Side-chain changes in a minibinder against a carboxymuconolactone decarboxylase-like protein

The target is a carboxymuconolactone decarboxylase-like domain-containing protein from Bacteroidota: MNTLQPLTMEQANENSQAIFTGIKSKIGMLPNLYATMGVSDKLLGGFLSFTELLKSGEFSAKEYEAIALATSQANGCAYCLSAHTAIGKMNGFSEADTIALRTNTIADKKLNALVTLASAFVNTKGHPSDSSVQNFFEAGYNKSAFAELIAIVSLTTITNTVFHNGGFEIDFPKAQNLEHLQTV

The starting design is a helical minibinder of 71 residues: SDPRAVRANVLNFIEFMGLNKEFENRILGQKSREGRYRAFRKAMESFNDFFGASVDLDEAFEVFLEEIKKQ

Computed backbone of the complex, before any changes:
């Protein structure tokens, strides 16, 4: 049972309609995720605004997408994995890189410390091991980055959770199912 | 710009353009190559800004023209 569904423009309130129109103007379509979040203009508007702020913070676009991939893998969201794989590749990751980020096996040690801690926030319900936290700081990130990581994991988890309760069609190129890769 | 990033950016854009014929018409409806470039550049800047991507837009335009010919 899916509690949420993508809204049509006519079903959305006036504030969400304005947001939907802005998205369609920028990218030529309205992703199903945003059409679903728009059931509350506070959810959609707040999410987009906070995401924009965080994208100008401590992490590069590549690092942001790495966090989103690891978080979405840990939460099991095929929609968000597909979206962030596409965006990650637009920012210079190979297909193999996106899989390594999702499994915390990327060769770049700094980036792997980042995605390992992101996954740990999800897997430990916010109580990551001292070693994962120490590795993050030793990789060169600071406390501001640690705080922003919490926010990005949380924002990504919002989108993962909306998908779990919406089950809408994936309107991005589909990410590889790692169950297939694991059976090799 | 990383050639893989440029190609991924262009292929994603074409896929999204194909979902919205008015978007496609805005670019391919231009009567000159220069007009097409300017429409493409404006659309790609908006698309990339929304998704947080950054690629060489001159290189992206050449890849775009190549990929559209295949369709």
């Amino acid at each position: 049972m899916n509690t949420l569904q993508p809204l049509t423009m006519e079903q959305a309130n006036e504030n969400s309609q304005a947001i939907f129109t802005g998205i369609k103007s920028k990218i030529g379509m309205l992703p199903n995720l945003y059409a679903t979040m728009g059931v509350s203009d506070k959810l959609l508007g707040g999410f987009l605004s906070f995401t924009e702020l965080l994208k100008s913070g401590e992490f590069s676009a590549k690092e942001y997408e790495a966090i989103a991939l690891a978080t979405s893998q840990a939460n099991g969201c095929a929609y968000c994995l597909s979206a962030h794989t596409a965006i990650g590749k637009m920012n210079g990751f190979s297909e193999a890189d996106t899989i390594a980020l999702r499994t915390n096996t990327i060769a770049d040690k700094k980036l792997n410390a980042l995605v390992t801690l992101a996954s740990a926030f999800v897997n430990t319900k916010g109580h990551p091991s001292d070693s994962s936290v120490q590795n993050f700081f030793e990789a060169g990130y600071n406390k501001s980055a640690f705080a922003e990581l919490i926010a990005i994991v949380s924002l990504t988890t919002i989108t993962n959770t909306v998908f779990h309760n919406g089950g809408f069609e994936i309107d991005f190129p589909k990410a590889q199912n790692l169950e297939h890769l694991q059976t090799v | 710009s990383d050639p893989r990033a440029v190609r991924a950016n262009v292929l994603n854009f074409i896929e999204f353009m194909g979902l919205n014929k008015e978007f496609e018409n805005r670019i391919l409806g231009q009567k000159s190559r220069e007009g097409r470039y300017r429409a493409f550049r404006k659309a790609m800047e908006s698309f990339n800004d929304f998704f947080g991507a950054s690629v060489d837009l001159d290189e992206a335009f050449e890849v775009f023209l190549e990929e559209i010919k295949k369709q």

The site on the target brings together three stretches of chain. One runs from helical Ile23, Lys26 and Ile27 into a loop at Gly28 and Met29, with Tyr34 nearby. Another is the helix bearing Ala86, Ile87, Lys89 and Met90, and the third is the loop containing Asp171, Phe172 and Pro173. The binder's first helix spans all three, its second reaches target Gly28, and its third lies over target Lys26, Ile27 and Met90.

All the structures and all the shifts in binding described here are computed, and none is measured. Each mutant is made from, and compared with, the best design so far, called the reference.

1. N9L with N48L makes predicted affinity fall steeply. Binder Asn9, in the first helix, rests against target Met90, which binder Asn48 only grazes from the third helix. The double mutant cannot be placed reliably on the target, so there are no new contacts to read, and the loss cannot be divided between the changes.

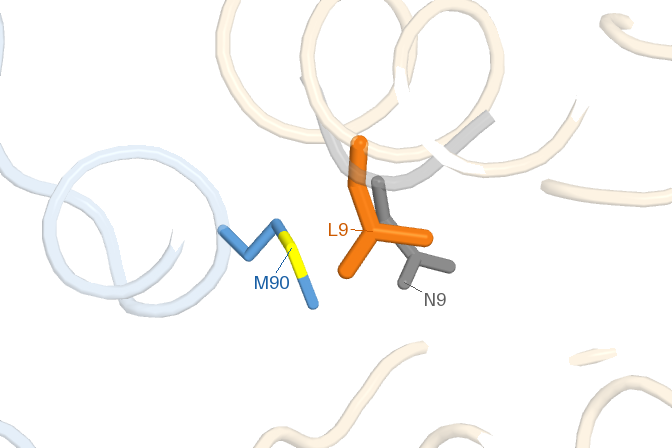
N9L beside target Met90, overlaid on the reference pose, with the old side chain gray, the new one orange and the target's residues blue. Only one of the repeated predictions is pictured each time, with dashes for its possible hydrogen bonds; the text goes by what most predictions agree on, which may be fewer bonds.

2. F47D is predicted to be severely damaging. Binder Phe47 lies against target Ile27 and Met90 and shares a main-chain hydrogen bond with target Lys26. With aspartate, no dependable binding mode emerges. Its backbone could in principle make the same bond, so the likely trouble is a charge replacing a ring between nonpolar side chains.

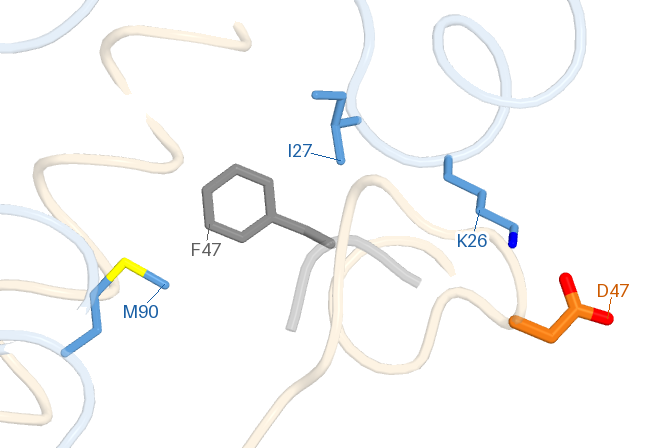
F47D overlaid on the reference pose, with target Lys26, Ile27 and Met90.

3. The R4Q mutant is a poorer predicted binder. Binder Arg4, early in the first helix, only brushes target Gly92 and Ser94, yet with glutamine the binder's placement becomes uncertain. Such light contacts do not explain the result.

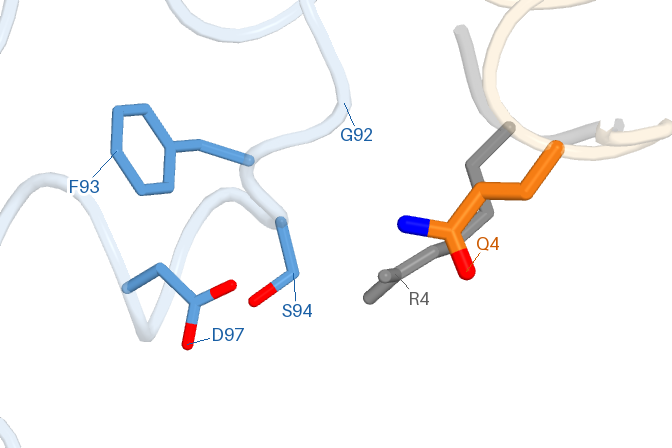
R4Q near target Gly92, Phe93, Ser94 and Asp97.

4. N9V is expected to hurt. Where binder Asn9 sits against target Met90, the valine mutant finds no convincing fit. Valine branches close to the backbone and suits helices poorly. Since the mutant containing N9L also loses, a branched hydrophobe may be unwelcome here, even beside a methionine.

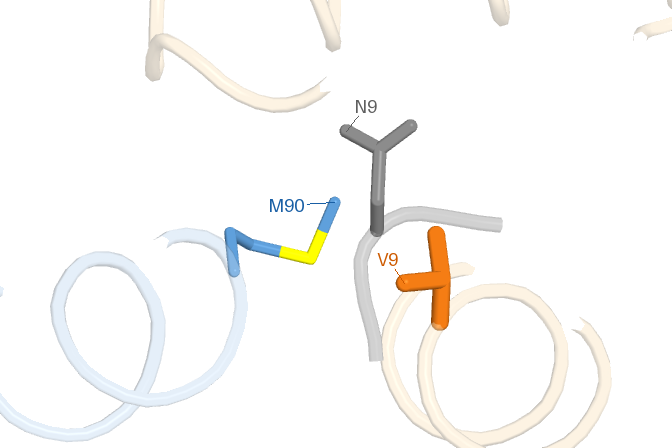
N9V next to target Met90.

5. With S46Q and F50L, the modelled interface deteriorates. In the reference, binder Ser46 touches target Lys26, and binder Phe50 nestles among target Ile23, Lys26, Ile27 and Tyr34. The mutant binder shifts: its Gln46 meets target Ile27 and Gly28, its Leu50 keeps only Ile27, and its Phe47 and Phe51 lose that residue. New contacts from binder Leu19 and Asn20 to the target's Asp171–Pro173 loop do not compensate. The missing ring is a plausible cause, but neither change is isolated.

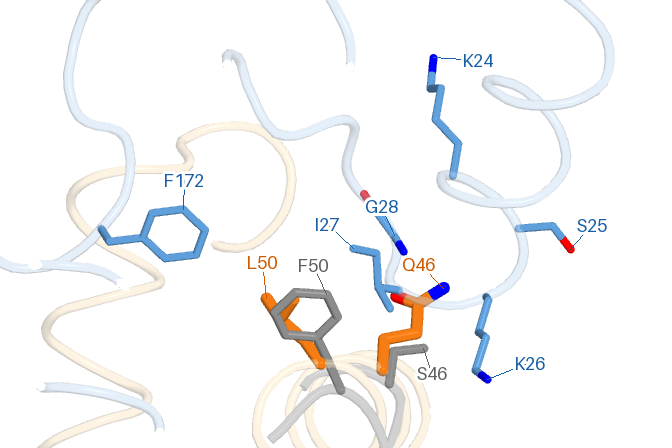
S46Q and F50L with target Lys24 to Gly28 and Phe172, the old binder overlaid on the new pose.

6. Predicted affinity falls sharply with N12D. Binder Asn12 hydrogen-bonds to the backbone of target Ala86 and leans on target Met90, whereas the mutant has no trustworthy docked position. Aspartate has almost the same shape, but its side chain cannot donate a hydrogen bond, and its charge is probably costly to bury.

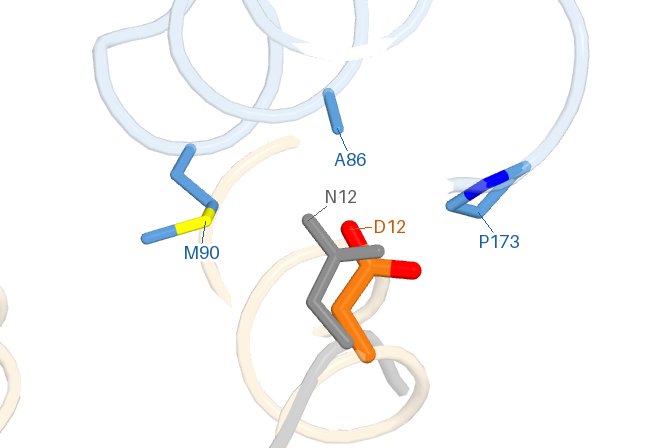
N12D overlaid on the reference pose, with target Ala86, Met90 and Pro173.

7. F50Q gives a much poorer predicted binder. Without the ring that joins binder position 50 to target Ile23, Lys26, Ile27 and Tyr34, the complex cannot be modelled with confidence. A flexible polar amide is presumably a bad cover for this largely nonpolar patch.

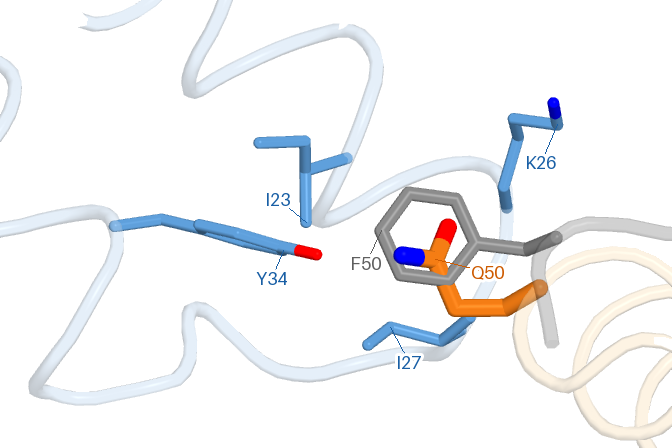
F50Q among target Ile23, Lys26, Ile27 and Tyr34.

8. With E15Y, predicted affinity rises greatly, and this mutant replaces the starting design as the reference. Binder Glu15 reaches only target Pro173, while the tyrosine lies along Asp171, Phe172 and Pro173. Elsewhere, binder Arg4 settles against target Ser94, and binder Phe23 against target Ile27. The ring probably offers the loop a broader surface, and removing a negative charge near target Asp171 may also contribute.

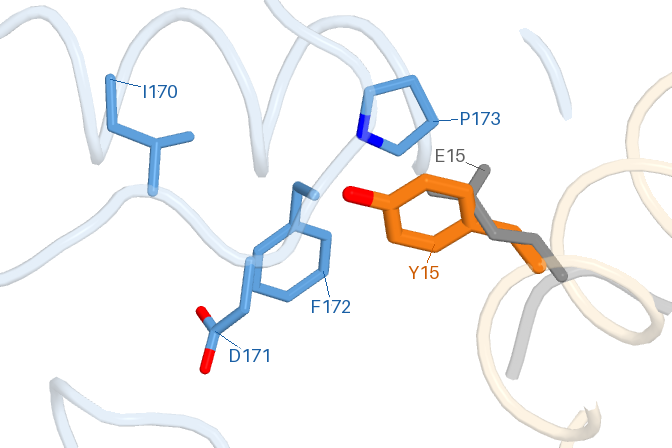
E15Y beside target Ile170, Asp171, Phe172 and Pro173.

9. N12L is predicted to be advantageous and is carried forward. Binder Leu12 gives up the hydrogen bond to target Ala86 but touches both Ala86 and Met90, and extends to target Phe172 and Pro173. Binder Asn9 also loses a hydrogen bond, to the backbone of target Met90. In these greasy surroundings, wider nonpolar contact seems to outweigh the lost polar bonds.

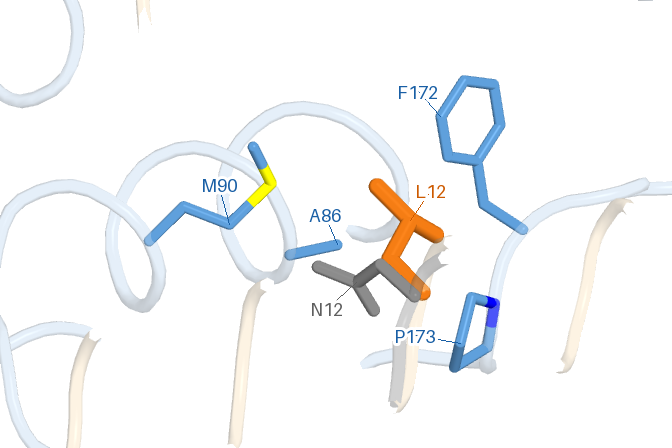
N12L with target Ala86, Met90, Phe172 and Pro173.

10. The modelled interface deteriorates with N20R. Binder Asn20, in the loop after the first helix, hydrogen-bonds to the backbone of target Gly28. Arginine keeps that bond and adds contact with target Gly28 and Met29, but brings its positive charge close to target Lys24, while binder Phe23 loses target Ile27. The repulsion and the lost packing may cost more than the new contacts return.

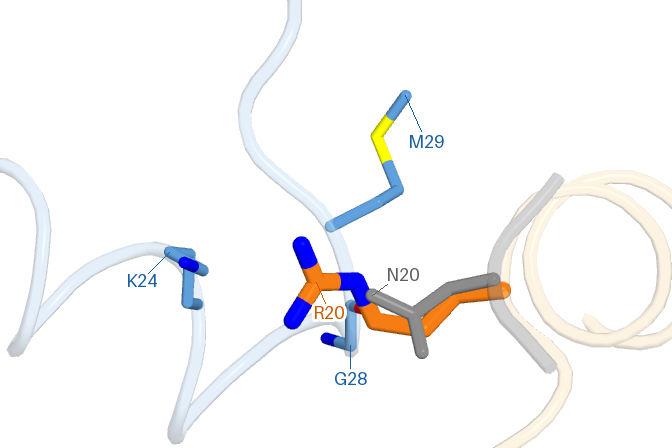
N20R near target Lys24, Gly28 and Met29.

11. R33E is predicted to be tolerated, with no real gain, and is not kept. Neither arginine nor glutamate at this position in the binder's third helix makes lasting contact with the target, which may be why even a charge reversal matters so little.

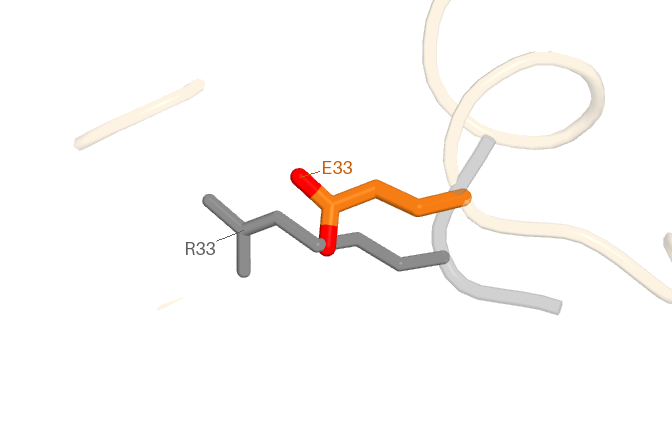
R33E, with no target residue close enough to be drawn.

12. F50D is expected to hurt badly. Binder Asp50 still touches target Lys26 and Ile27 but no longer reaches Ile23 or Tyr34. The first helix is affected too, as binder Tyr15 loses target Asp171 and binder Phe16 loses target Ile27. Even with a lysine nearby, a short carboxylate appears unable to stand in for the ring.

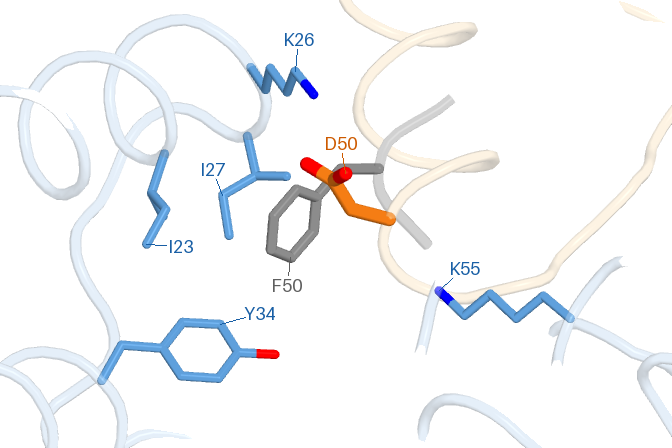
F50D with target Ile23, Lys26, Ile27, Tyr34 and Lys55.

13. N9S with R36L makes a better predicted binder, and both changes enter the reference. Binder Ser9 stays against target Met90, and binder position 36 has no persistent target contact before or after. Binder Leu12 actually loses target Met90, and binder Asn20 its hydrogen bond to target Gly28, so the contacts do not account for the gain. Either change, or both, could be responsible.

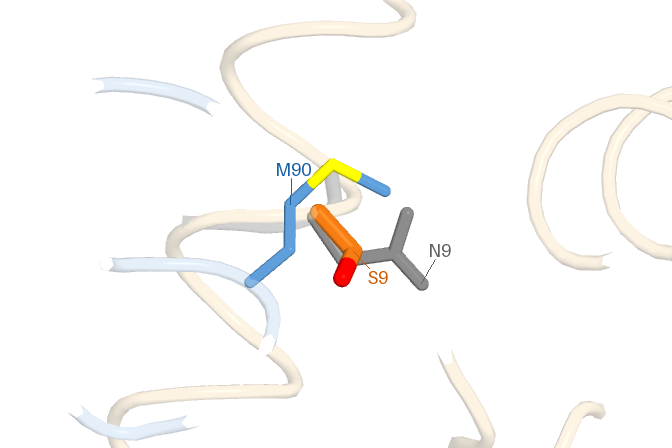
N9S next to target Met90.

14. Predicted affinity falls with A5W. Binder Ala5 skims the end of the target helix, from Lys89 to Gly92, and tryptophan makes firm contact only with that glycine. A large ring probably finds too little to bury itself against at this rim of the site.

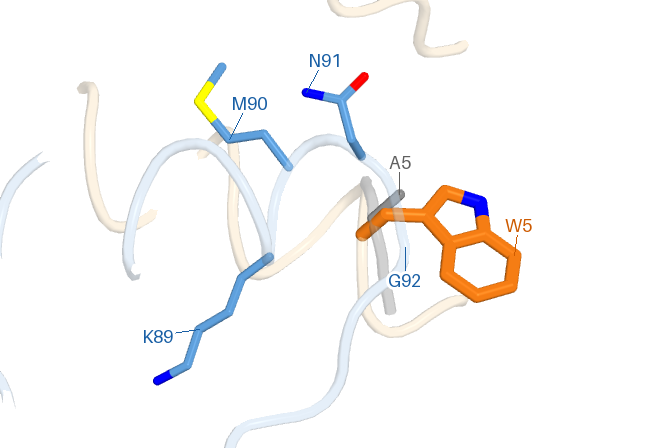
A5W beside target Lys89, Met90, Asn91 and Gly92.

15. D2N with S46E leaves predicted affinity about level, and the reference stands. Binder residue 2 grazes target Gly92 in either form. Binder Ser46 rests on target Lys26, whereas Glu46 only brushes target Ser25 and Lys26, with no salt bridge evident. Binder Arg4 gains contact with target Ser94. Both changed positions look peripheral, though opposing effects could be cancelling.

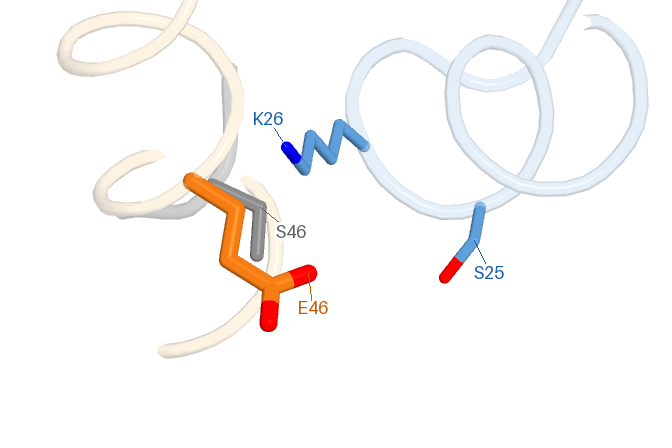
S46E near target Ser25 and Lys26.

16. Together, F50M and F51I are predicted to be damaging. Binder Met50 retains target Ile23, Lys26 and Ile27 but loses Tyr34, and binder Ile51 retains target Ile27, Ile87 and Met90 but loses Phe172. Binder Ala8 gains target Met90 and binder Asn20 recovers its bond to target Gly28, without making up the difference. Each change removes a contact between aromatic residues, suggesting that hydrophobicity alone is insufficient, although their separate costs are unknown.

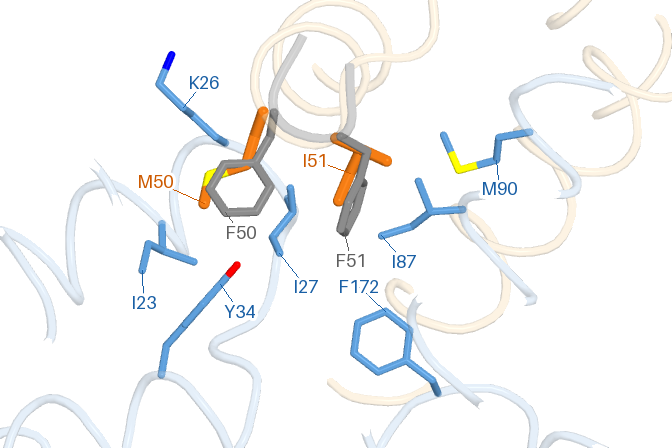
F50M and F51I among target Ile23, Lys26, Ile27, Tyr34, Ile87, Met90 and Phe172.

17. With L12K, the modelled interface deteriorates greatly. Lysine keeps the leucine's contacts with target Ala86 and Pro173 but trades Phe172 for Met90. Binder Tyr15 loses its hydrogen bond to the backbone of target Phe172, and binder Leu19 loses target Asp171. Hydrogen bonds gained by binder Ser9 and Asn20, to the backbones of target Met90 and Gly28, do not rescue it. Taken with N12D, this suggests that position 12 accepts neither sign of charge.

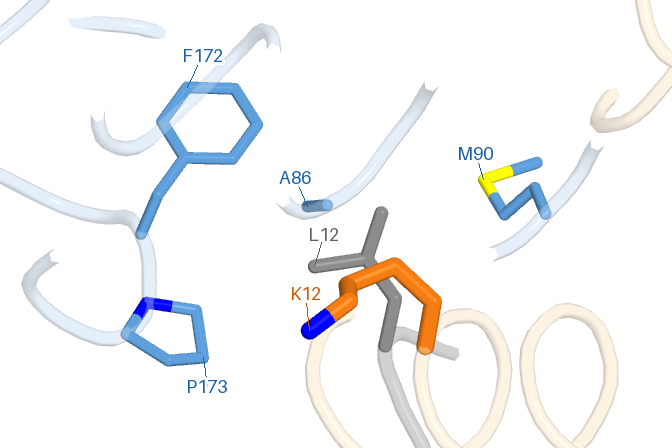
L12K with target Ala86, Met90, Phe172 and Pro173.

The best design overall is mutant 13, which carries N9S, N12L, E15Y and R36L: SDPRAVRASVLLFIYFMGLNKEFENRILGQKSREGLYRAFRKAMESFNDFFGASVDLDEAFEVFLEEIKKQ

It is a far better predicted binder than the starting design, and its interface is modelled with confidence.

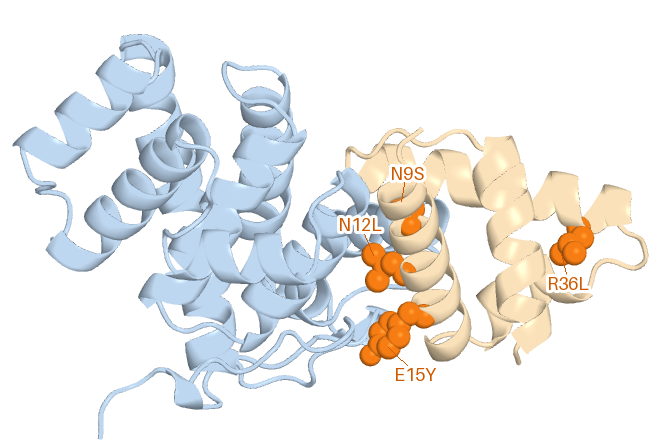
The final complex, with the target pale blue, the binder pale orange and the side chains that differ from the start as orange spheres.

For this target, the predictions favor a nonpolar binding face rich in aromatic rings. On the binder's third helix, they favor keeping Phe47, Phe50 and Phe51 around target Ile27, with Phe50 reaching target Tyr34 and Phe51 reaching target Phe172. The case is strongest at position 50, where every mutant loses, while that for position 51 rests on a double change. On the binder's first helix, they favor an uncharged hydrophobe such as leucine at 12 and a tyrosine at 15, both against target Phe172 and Pro173. Binder Phe16, Leu19 and Phe23 complete the face around target Ile27 to Met29, but are never varied.

At the edges, the predictions lean toward modest side chains on the binder: alanine over tryptophan at 5, and a small polar residue over a branched hydrophobe at 9. They also prefer arginine to glutamine at 4, for no evident reason. They argue against a charge at binder position 12, an acid at 47, a polar or acidic residue at 50, and a long positive side chain at 20, where it approaches target Lys24.